Researcher: The binder covers a largely helical surface of a transglycosylase SLT domain-containing protein from a Spirochaetales bacterium, where aromatic and aliphatic side chains lie among charged ones.

The target is MLGALFLTACSVPEKAGTASSADAVLSLYRTPELKASVLEYFSRLTENRAIAKTILAECDRLNLPPSLAFSLAWNESKFNPLAFNRNPDSVDRGLFQLNSKTFRLSREAVYDLKTNTRHGLAFFKKIYDRTGNIADALAYYNSGIANADSPRLPASTKDYIQHILRDRQALDHGVMAWLFFSQQTMLASR

The starting 65-residue minibinder is MKIADKIFFLVLDPYAKNPDDDGKKLLEEAFDLLSKIIKKNDDDDDDDINTVKLYRRILKANLEK

The predicted pose of the binder on its target:
């Protein structure tokens, strides 16, 4: 085995803040022949089919890139729908770590997977629609500062943005590899 | 992080283009290397190590049919 290979395709530039007219993974999910394969990949990734199904359905409804949404869920809770974190004056709860001061949801509702996912992604979508920039929307989601280039942006928020964008790239790469493999196997078995 | 990024991106693309036994072995080797990186950095609320954990999940998802 020769392990030395070029990173020719792995440096996929992501244009932060560009409103996508067509996200590749979302388009593949919307393709009837590929929908089940995309769901299977994200089900394996999350180790929870209900999480994968819920996030994909909400991305479809909101026209959001799935790898971005999965990256956000990973960075907020590591795909744990029961995640809990205490802040000085509030708590963050569930898959998307919904803040108790920002979202007025009952304890039961905030831990309901569909409710948590819908509120988290809708909140992100509203910020994104207002700013037109994914990095600015992430900055606001994490820190309340809707400018990723602000000199007042906390270092922890800069790290948050960078990790989500890098993790999105990795997730995009992984689902594309999954689909190429699945297509090659299907064709070869015929 | 830079090493983990290289391990992940160097391996996954060639596997997708040539999903044969050699490519599968390369993916398995990458999984094991990332596991060693995770183990060495056991103090793990670091966002960098969480990215390495995600890379490993992605490789695992691609290894399982």
């Amino acid at each position: 085995m020769l392990g030395a290979l070029f990173l020719t395709a792995c440096s996929v530039p992501e244009k932060a803040g560009t409103a996508s007219s067509a996200d590749a993974v979302l388009s593949l999910y919307r393709t009837p022949e590929l929908k089940a394969s995309v769901l299977e990949y994200f089900s394996r990734l999350t180790e929870n089919r209900a999480i994968a199904k819920t996030i994909l359905a909400e991305c479809d409804r909101l026209n959001l890139p799935p790898s971005l949404a999965f990256s956000l869920a990973w960075n907020e809770s590591k795909f744990n729908p029961l995640a809990f974190n205490r802040n000085p004056d509030s708590v963050d709860r569930g898959l998307f770590q919904l803040n108790s001061k920002t979202f007025r949801l009952s304890r039961e509702a905030v831990y309901d997977l569909k409710t948590n996912t819908r509120h988290g992604l809708a909140f992100f979508k509203k910020i994104y629609d207002r700013t037109g920039n994914i990095a600015d929307a992430l900055a606001y989601y994490n820190s309340g500062i809707a400018n990723a280039d602000s000199p007042r942006l906390p270092a922890s928020t800069k790290d948050y943005i960078q990790h989500i964008l890098r993790d999105r790239q990795a997730l995009d790469h992984g689902v594309m590899a999954w689909l190429f493999f699945s297509q090659q196997t299907m064709l070869a078995s015929r | 992080m830079k090493i983990a990024d290289k391990i992940f991106f160097l391996v996954l693309d060639p596997y997708a283009k040539n999903p044969d036994d050699d490519g599968k072995k390369l993916l398995e080797e990458a999984f094991d290397l990332l596991s060693k990186i995770i183990k060495k950095n056991d103090d793990d609320d670091d966002d960098d190590i969480n990215t390495v954990k995600l890379y490993r999940r992605i490789l695992k998802a691609n290894l399982e049919k």

Modeller: It meets that surface with its first and third helices. All structures and binding changes here are computed, with no measurement to confirm them.

Researcher: In the binder's third helix, Asn62 hydrogen-bonds to the target backbone at Gly174 and to Trp178, and rests against that tryptophan. Is Asn62Ser worth making?

Modeller: Probably not; binding is predicted to fall sharply. No reliable pose emerges, perhaps because serine is too small to fill the space beside Trp178.

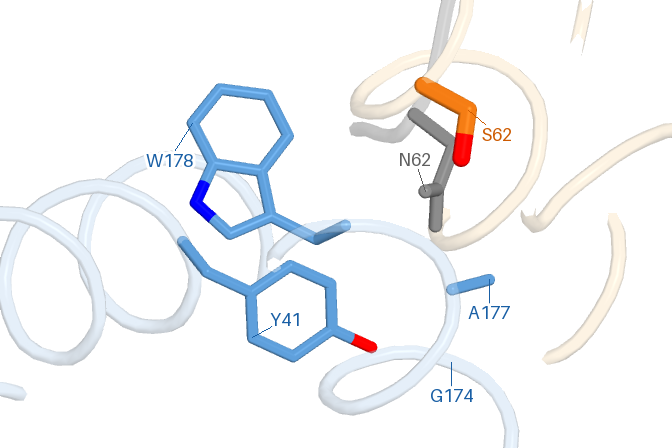
Asn62Ser overlaid on the earlier pose, with the old side chain gray, the new one orange, and target Gly174 and Trp178 blue. Dashes in these pictures mark polar contacts in a single prediction; the description keeps to bonds found in a majority of the models.

Researcher: Next door, binder Ala61 touches target Tyr41 and Arg44. What would you expect Ala61Gln to do to binding?

Modeller: Probably weaken it greatly. The binder has no convincing placement, so a long polar side chain may be hard to accommodate here.

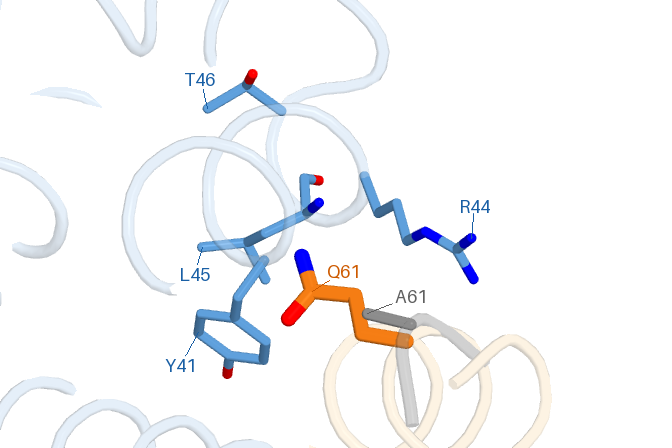
Ala61Gln overlaid on the earlier pose, with target Tyr41, Arg44 and Leu45.

Researcher: Leu10, in the binder's first helix, has no consistent target contact. Would Leu10Phe help or hurt?

Modeller: Neither, really, in the prediction. Phenylalanine finds no lasting partner either, which probably explains it. The starting design remains the running best.

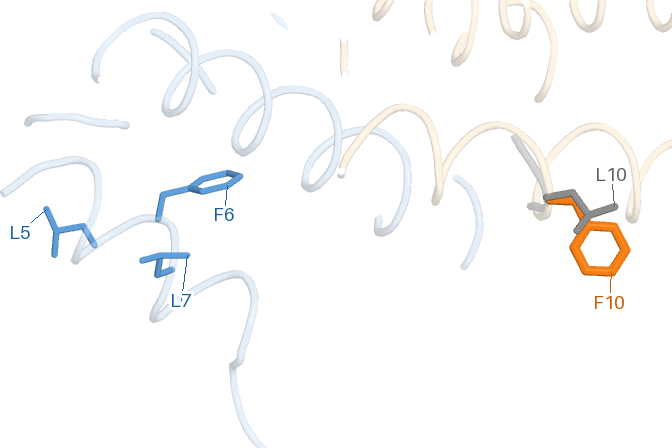
Leu10Phe with target Leu5, Phe6 and Leu7.

Researcher: Third-helix Arg57 forms a salt bridge with target Glu47, hydrogen-bonds to the Leu45 backbone and lies against Trp74. Does Arg57Val bind more tightly or more loosely than the running best?

Modeller: Far more loosely, by prediction, with no dependable pose. Short, uncharged valine presumably cannot replace the charge pairing or reach the tryptophan.

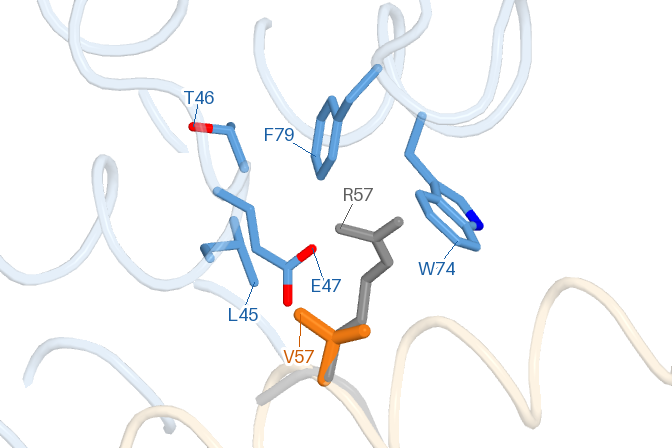
Arg57Val with target Leu45, Glu47 and Trp74.

Researcher: Back to binder Asn62 and its hydrogen bonds to target Gly174 and Trp178. What is the impact of Asn62Phe?

Modeller: Predicted binding strength increases greatly, and this becomes the running best. The ring nestles against target Ala177, Trp178 and Phe181, suggesting that covering this hydrophobic patch outweighs the hydrogen bonds. The binder's Ala61 backbone also gains a hydrogen bond to target Arg44, while its first helix loses some packing with target Ala170 and His173.

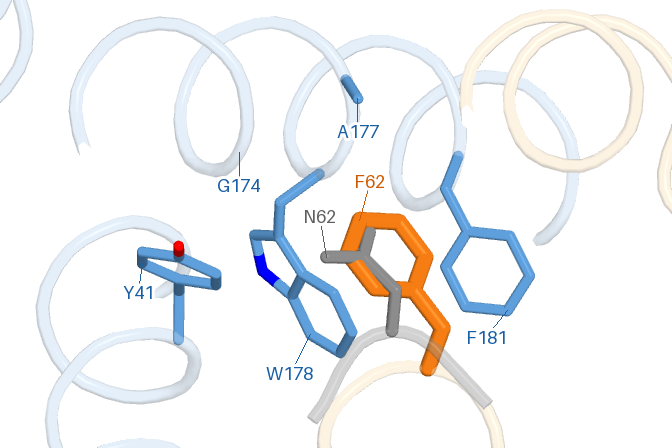
Asn62Phe with target Ala177, Trp178 and Phe181.

Researcher: Binder Ala61 now both touches target Arg44 and hydrogen-bonds to it. Is Ala61Ile worthwhile?

Modeller: Probably not on this design; a steep drop in binding is predicted, and the pose is uncertain. The branched side chain may crowd its present surroundings. Alanine stays.

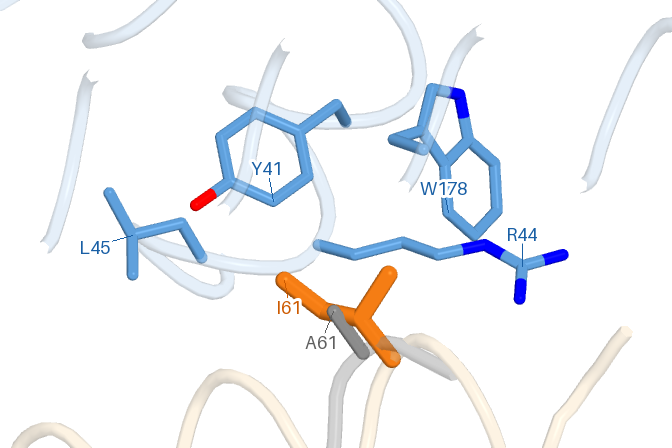
Ala61Ile overlaid on the earlier pose, with target Tyr41, Arg44 and Trp178.

Researcher: Leu12, in the binder's first helix, sits against target Ala177. What should Leu12Ala do to binding?

Modeller: Probably weaken it severely. Alanine only grazes target His173 and Ala177. Binder Phe8 regains target Ala170, but binder Pro19 and Phe62 lose target Gln184 and Phe181, respectively. Leucine's bulk likely helps seat this region.

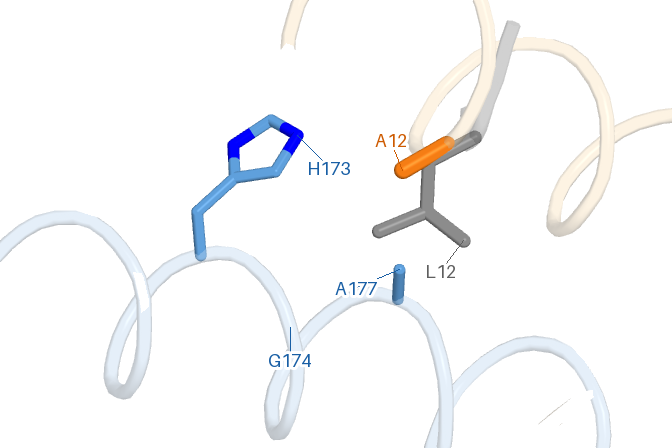
Leu12Ala with target His173, Gly174 and Ala177.

Researcher: At the end of the third helix, binder Glu64 hydrogen-bonds through its backbone to target Arg44. Does Glu64Asp help or hurt?

Modeller: Neither, as modelled. Aspartate adds contact with Arg44 and keeps both the charge and the backbone bond, so length seems to matter little. The mutation is not kept.

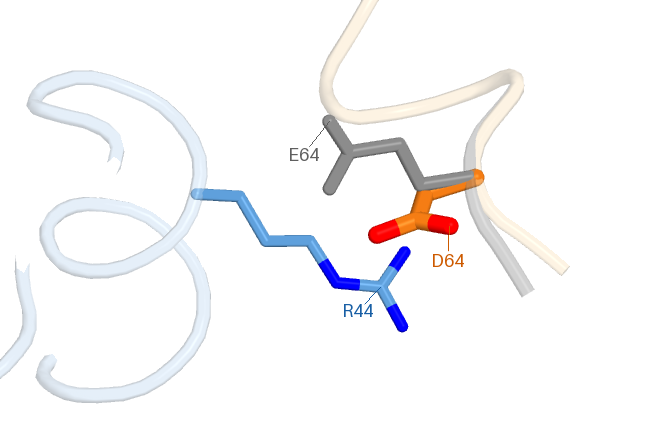
Glu64Asp with target Arg44.

Researcher: Third-helix Asp47 touches target His163, and the binder's terminal Lys65 just brushes target Arg44. Is binding tighter or looser with Asp47Gly and Lys65Ala together?

Modeller: Tighter, the prediction says, and both join the running best. Gly47 hardly reaches His163, but the binder's Asp48 backbone gains a hydrogen bond to it. Ala65 settles against target Trp178 and Phe181, while binder Ala61 loses its bond to Arg44. Glycine's flexibility or alanine's hydrophobic contact could be responsible; their effects cannot be separated.

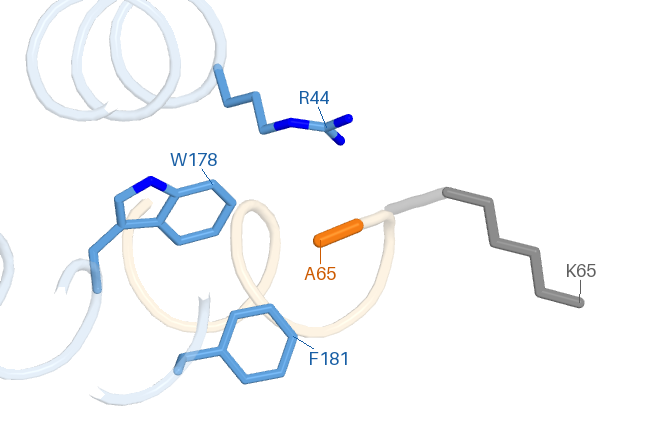
Lys65Ala with target Arg44, Trp178 and Phe181.

Researcher: The binder's first-helix Lys17 leans on target Phe180, while its second-helix Leu33 has no regular target partner. Are Lys17Leu and Leu33Tyr worth making together?

Modeller: Not for binding; no real change is expected, and neither is kept. Leucine still meets Phe180 and tyrosine finds no steady contact. Elsewhere, binder Arg57 gains a hydrogen bond to the target Thr46 backbone, while binder Asp48 and Thr51 each lose a contact, changes that may offset each other.

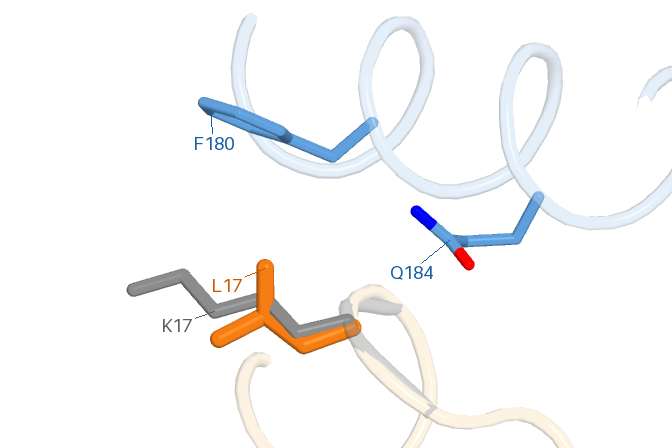
Lys17Leu with target Phe180 and Gln184.

Researcher: In this running best, binder Ala61 simply rests on target Arg44. What impact does Ala61Ile have now?

Modeller: Predicted binding strength is essentially unaffected, so alanine remains. Isoleucine reaches target Tyr41, Arg44, Leu45 and Trp178, but binder Glu64 loses its backbone bond to Arg44. The mutations at 47 and 65 apparently make isoleucine tolerable, though the contacts don't show how.

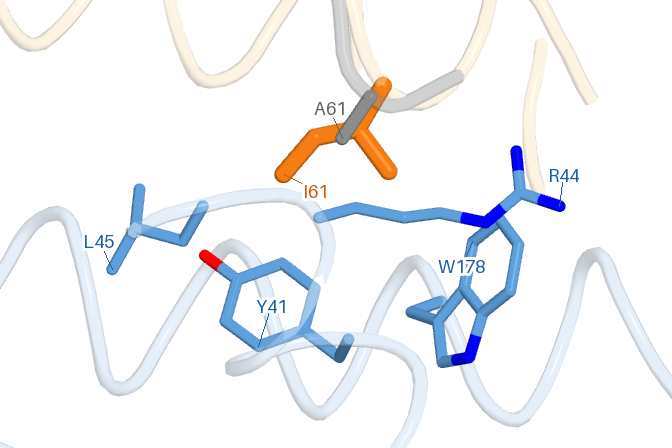
Ala61Ile with target Tyr41, Arg44, Leu45 and Trp178.

Researcher: Thr51, in the binder's third helix, fits against target Arg166 and Asp167 and hydrogen-bonds to the latter. What do you expect Thr51Ser to do to binding?

Modeller: Probably weaken it a great deal, leaving no trustworthy pose. Serine retains the hydroxyl, so threonine's methyl may supply packing or hold that hydroxyl in position.

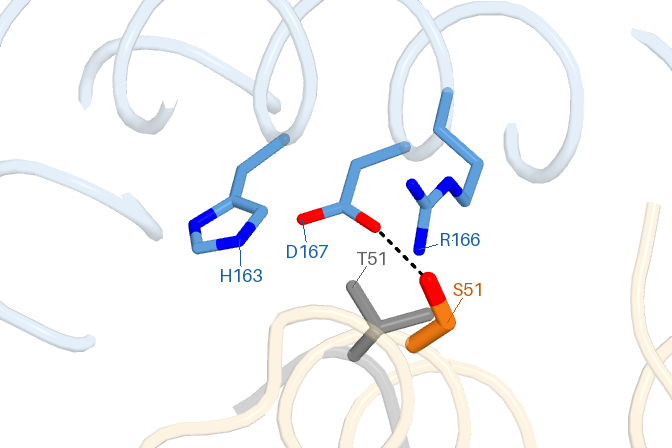
Thr51Ser with target His163, Arg166 and Asp167.

Researcher: Would Lys17Leu alone help or hurt, where the binder's lysine meets target Phe180?

Modeller: Neither, by prediction, so lysine stays. Leucine keeps that contact, suggesting either hydrocarbon chain serves. Binder Arg57 adds contact with target Leu45, and binder Asp48 loses its backbone bond to target His163.

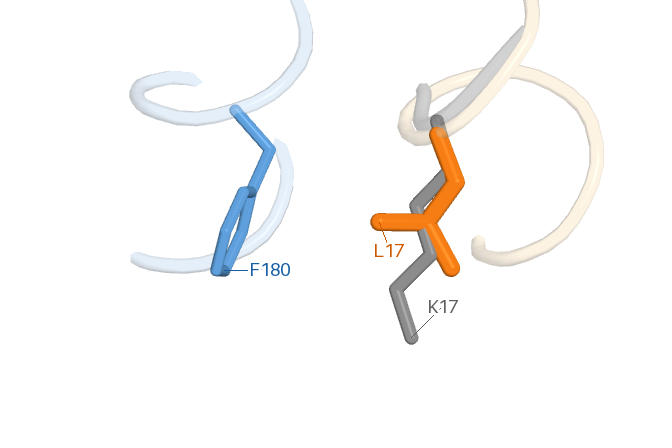
Lys17Leu with target Phe180.

Researcher: Binder Thr51 hydrogen-bonds to target Asp167, and Lys60, on the same binder helix, pairs with target Glu47. Is a design with Thr51Ile and Lys60His tighter or looser?

Modeller: Much looser, as computed, with no clear placement. Isoleucine lacks the hydroxyl, and mostly neutral histidine is a poor salt-bridge partner. Either loss, or both, could explain it.

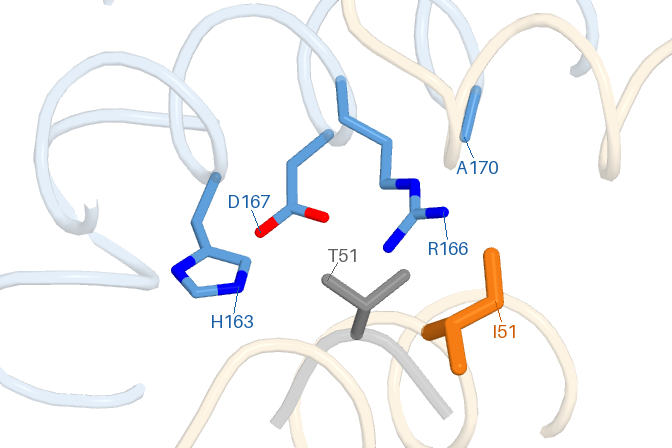
Thr51Ile overlaid on the earlier pose, with target Arg166 and Asp167.

Researcher: The binder's first-helix Phe9 touches target His173, and its Arg57 engages target Leu45, Glu47, Trp74 and Phe79. What is the impact of Phe9Tyr with Arg57Lys?

Modeller: Modelled binding strength is about the same, and neither is adopted. Tyrosine keeps His173 and adds a hydrogen bond to the target Ala170 backbone. Lysine loses the Leu45 bond but retains the salt bridge and both aromatic contacts. A long positive side chain may suffice, although tyrosine could be masking a cost.

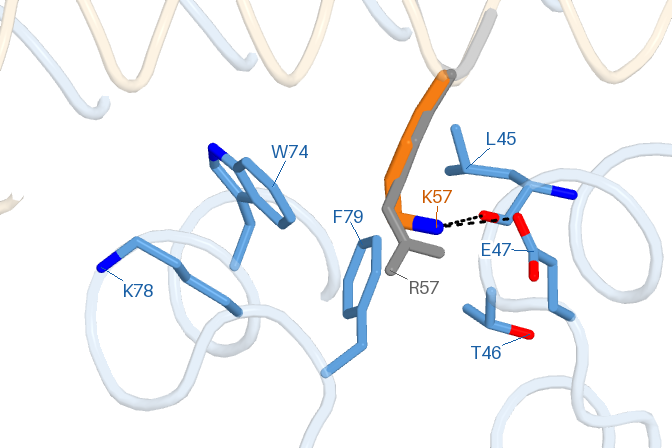
Arg57Lys with target Leu45, Glu47, Trp74 and Phe79.

Researcher: Asp13, in the binder's first helix, touches and hydrogen-bonds to target His173. Would Asp13Asn help or hurt?

Modeller: Hurt badly, according to the prediction, which offers no reliable pose. The two residues are similar in size, so the negative charge may be what suits the histidine.

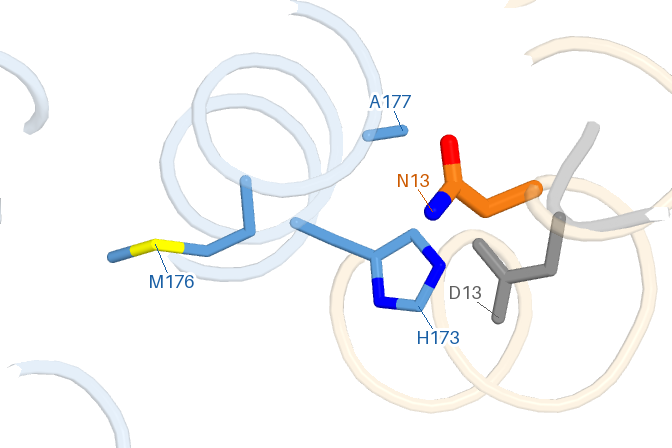
Asp13Asn overlaid on the earlier pose, with target His173, Met176 and Ala177.

Researcher: Binder Lys17 and Ala61 contact target Phe180 and Arg44, respectively. Is combining Lys17Leu and Ala61Ile worth it?

Modeller: Not for binding; little change is expected. Leucine touches target Gly3 and Phe180, and its backbone hydrogen-bonds to Gln184. Isoleucine again reaches target Tyr41, Arg44, Leu45 and Trp178, while binder Asp48 loses its backbone bond. Why the added contacts bring no gain is unclear.

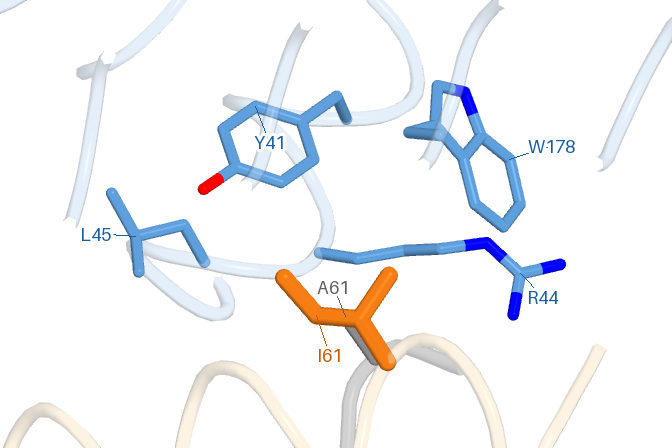
Ala61Ile with target Tyr41, Arg44, Leu45 and Trp178.

Researcher: Which design is best overall?

Modeller: The one carrying Asn62Phe, Asp47Gly and Lys65Ala, which has a confidently modelled interface and is predicted to bind far better than the start. Its sequence is MKIADKIFFLVLDPYAKNPDDDGKKLLEEAFDLLSKIIKKNDDDDDGDINTVKLYRRILKAFLEA

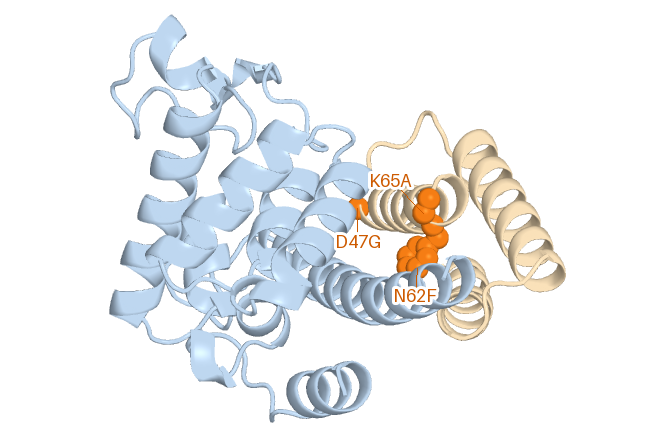
The final complex, with the target pale blue, the binder pale orange and the changed side chains as orange spheres.

Researcher: So what does this target want from a binder?

Modeller: The predictions favor hydrophobic cover for target Ala177, Trp178 and Phe181, supplied by phenylalanine at binder position 62 and supported by leucine at 12. They also favor glycine at 47 and alanine at 65, taken as a pair. For polar contacts, they prefer binder Thr51 against target Asp167, binder Asp13 against target His173, and a long positive side chain at 57 beside target Glu47 and Trp74. Keeping binder Lys60 seems prudent, though its contribution is never isolated.

They argue against small side chains at binder positions 12 and 62, valine at 57, and even the conservative Thr51Ser and Asp13Asn. The mutations at 10, 17, 33 and 64 bring no predicted gain. Position 61 is safest as alanine, since larger residues there are neutral at best and, depending on the rest of the binder, can sharply reduce predicted binding.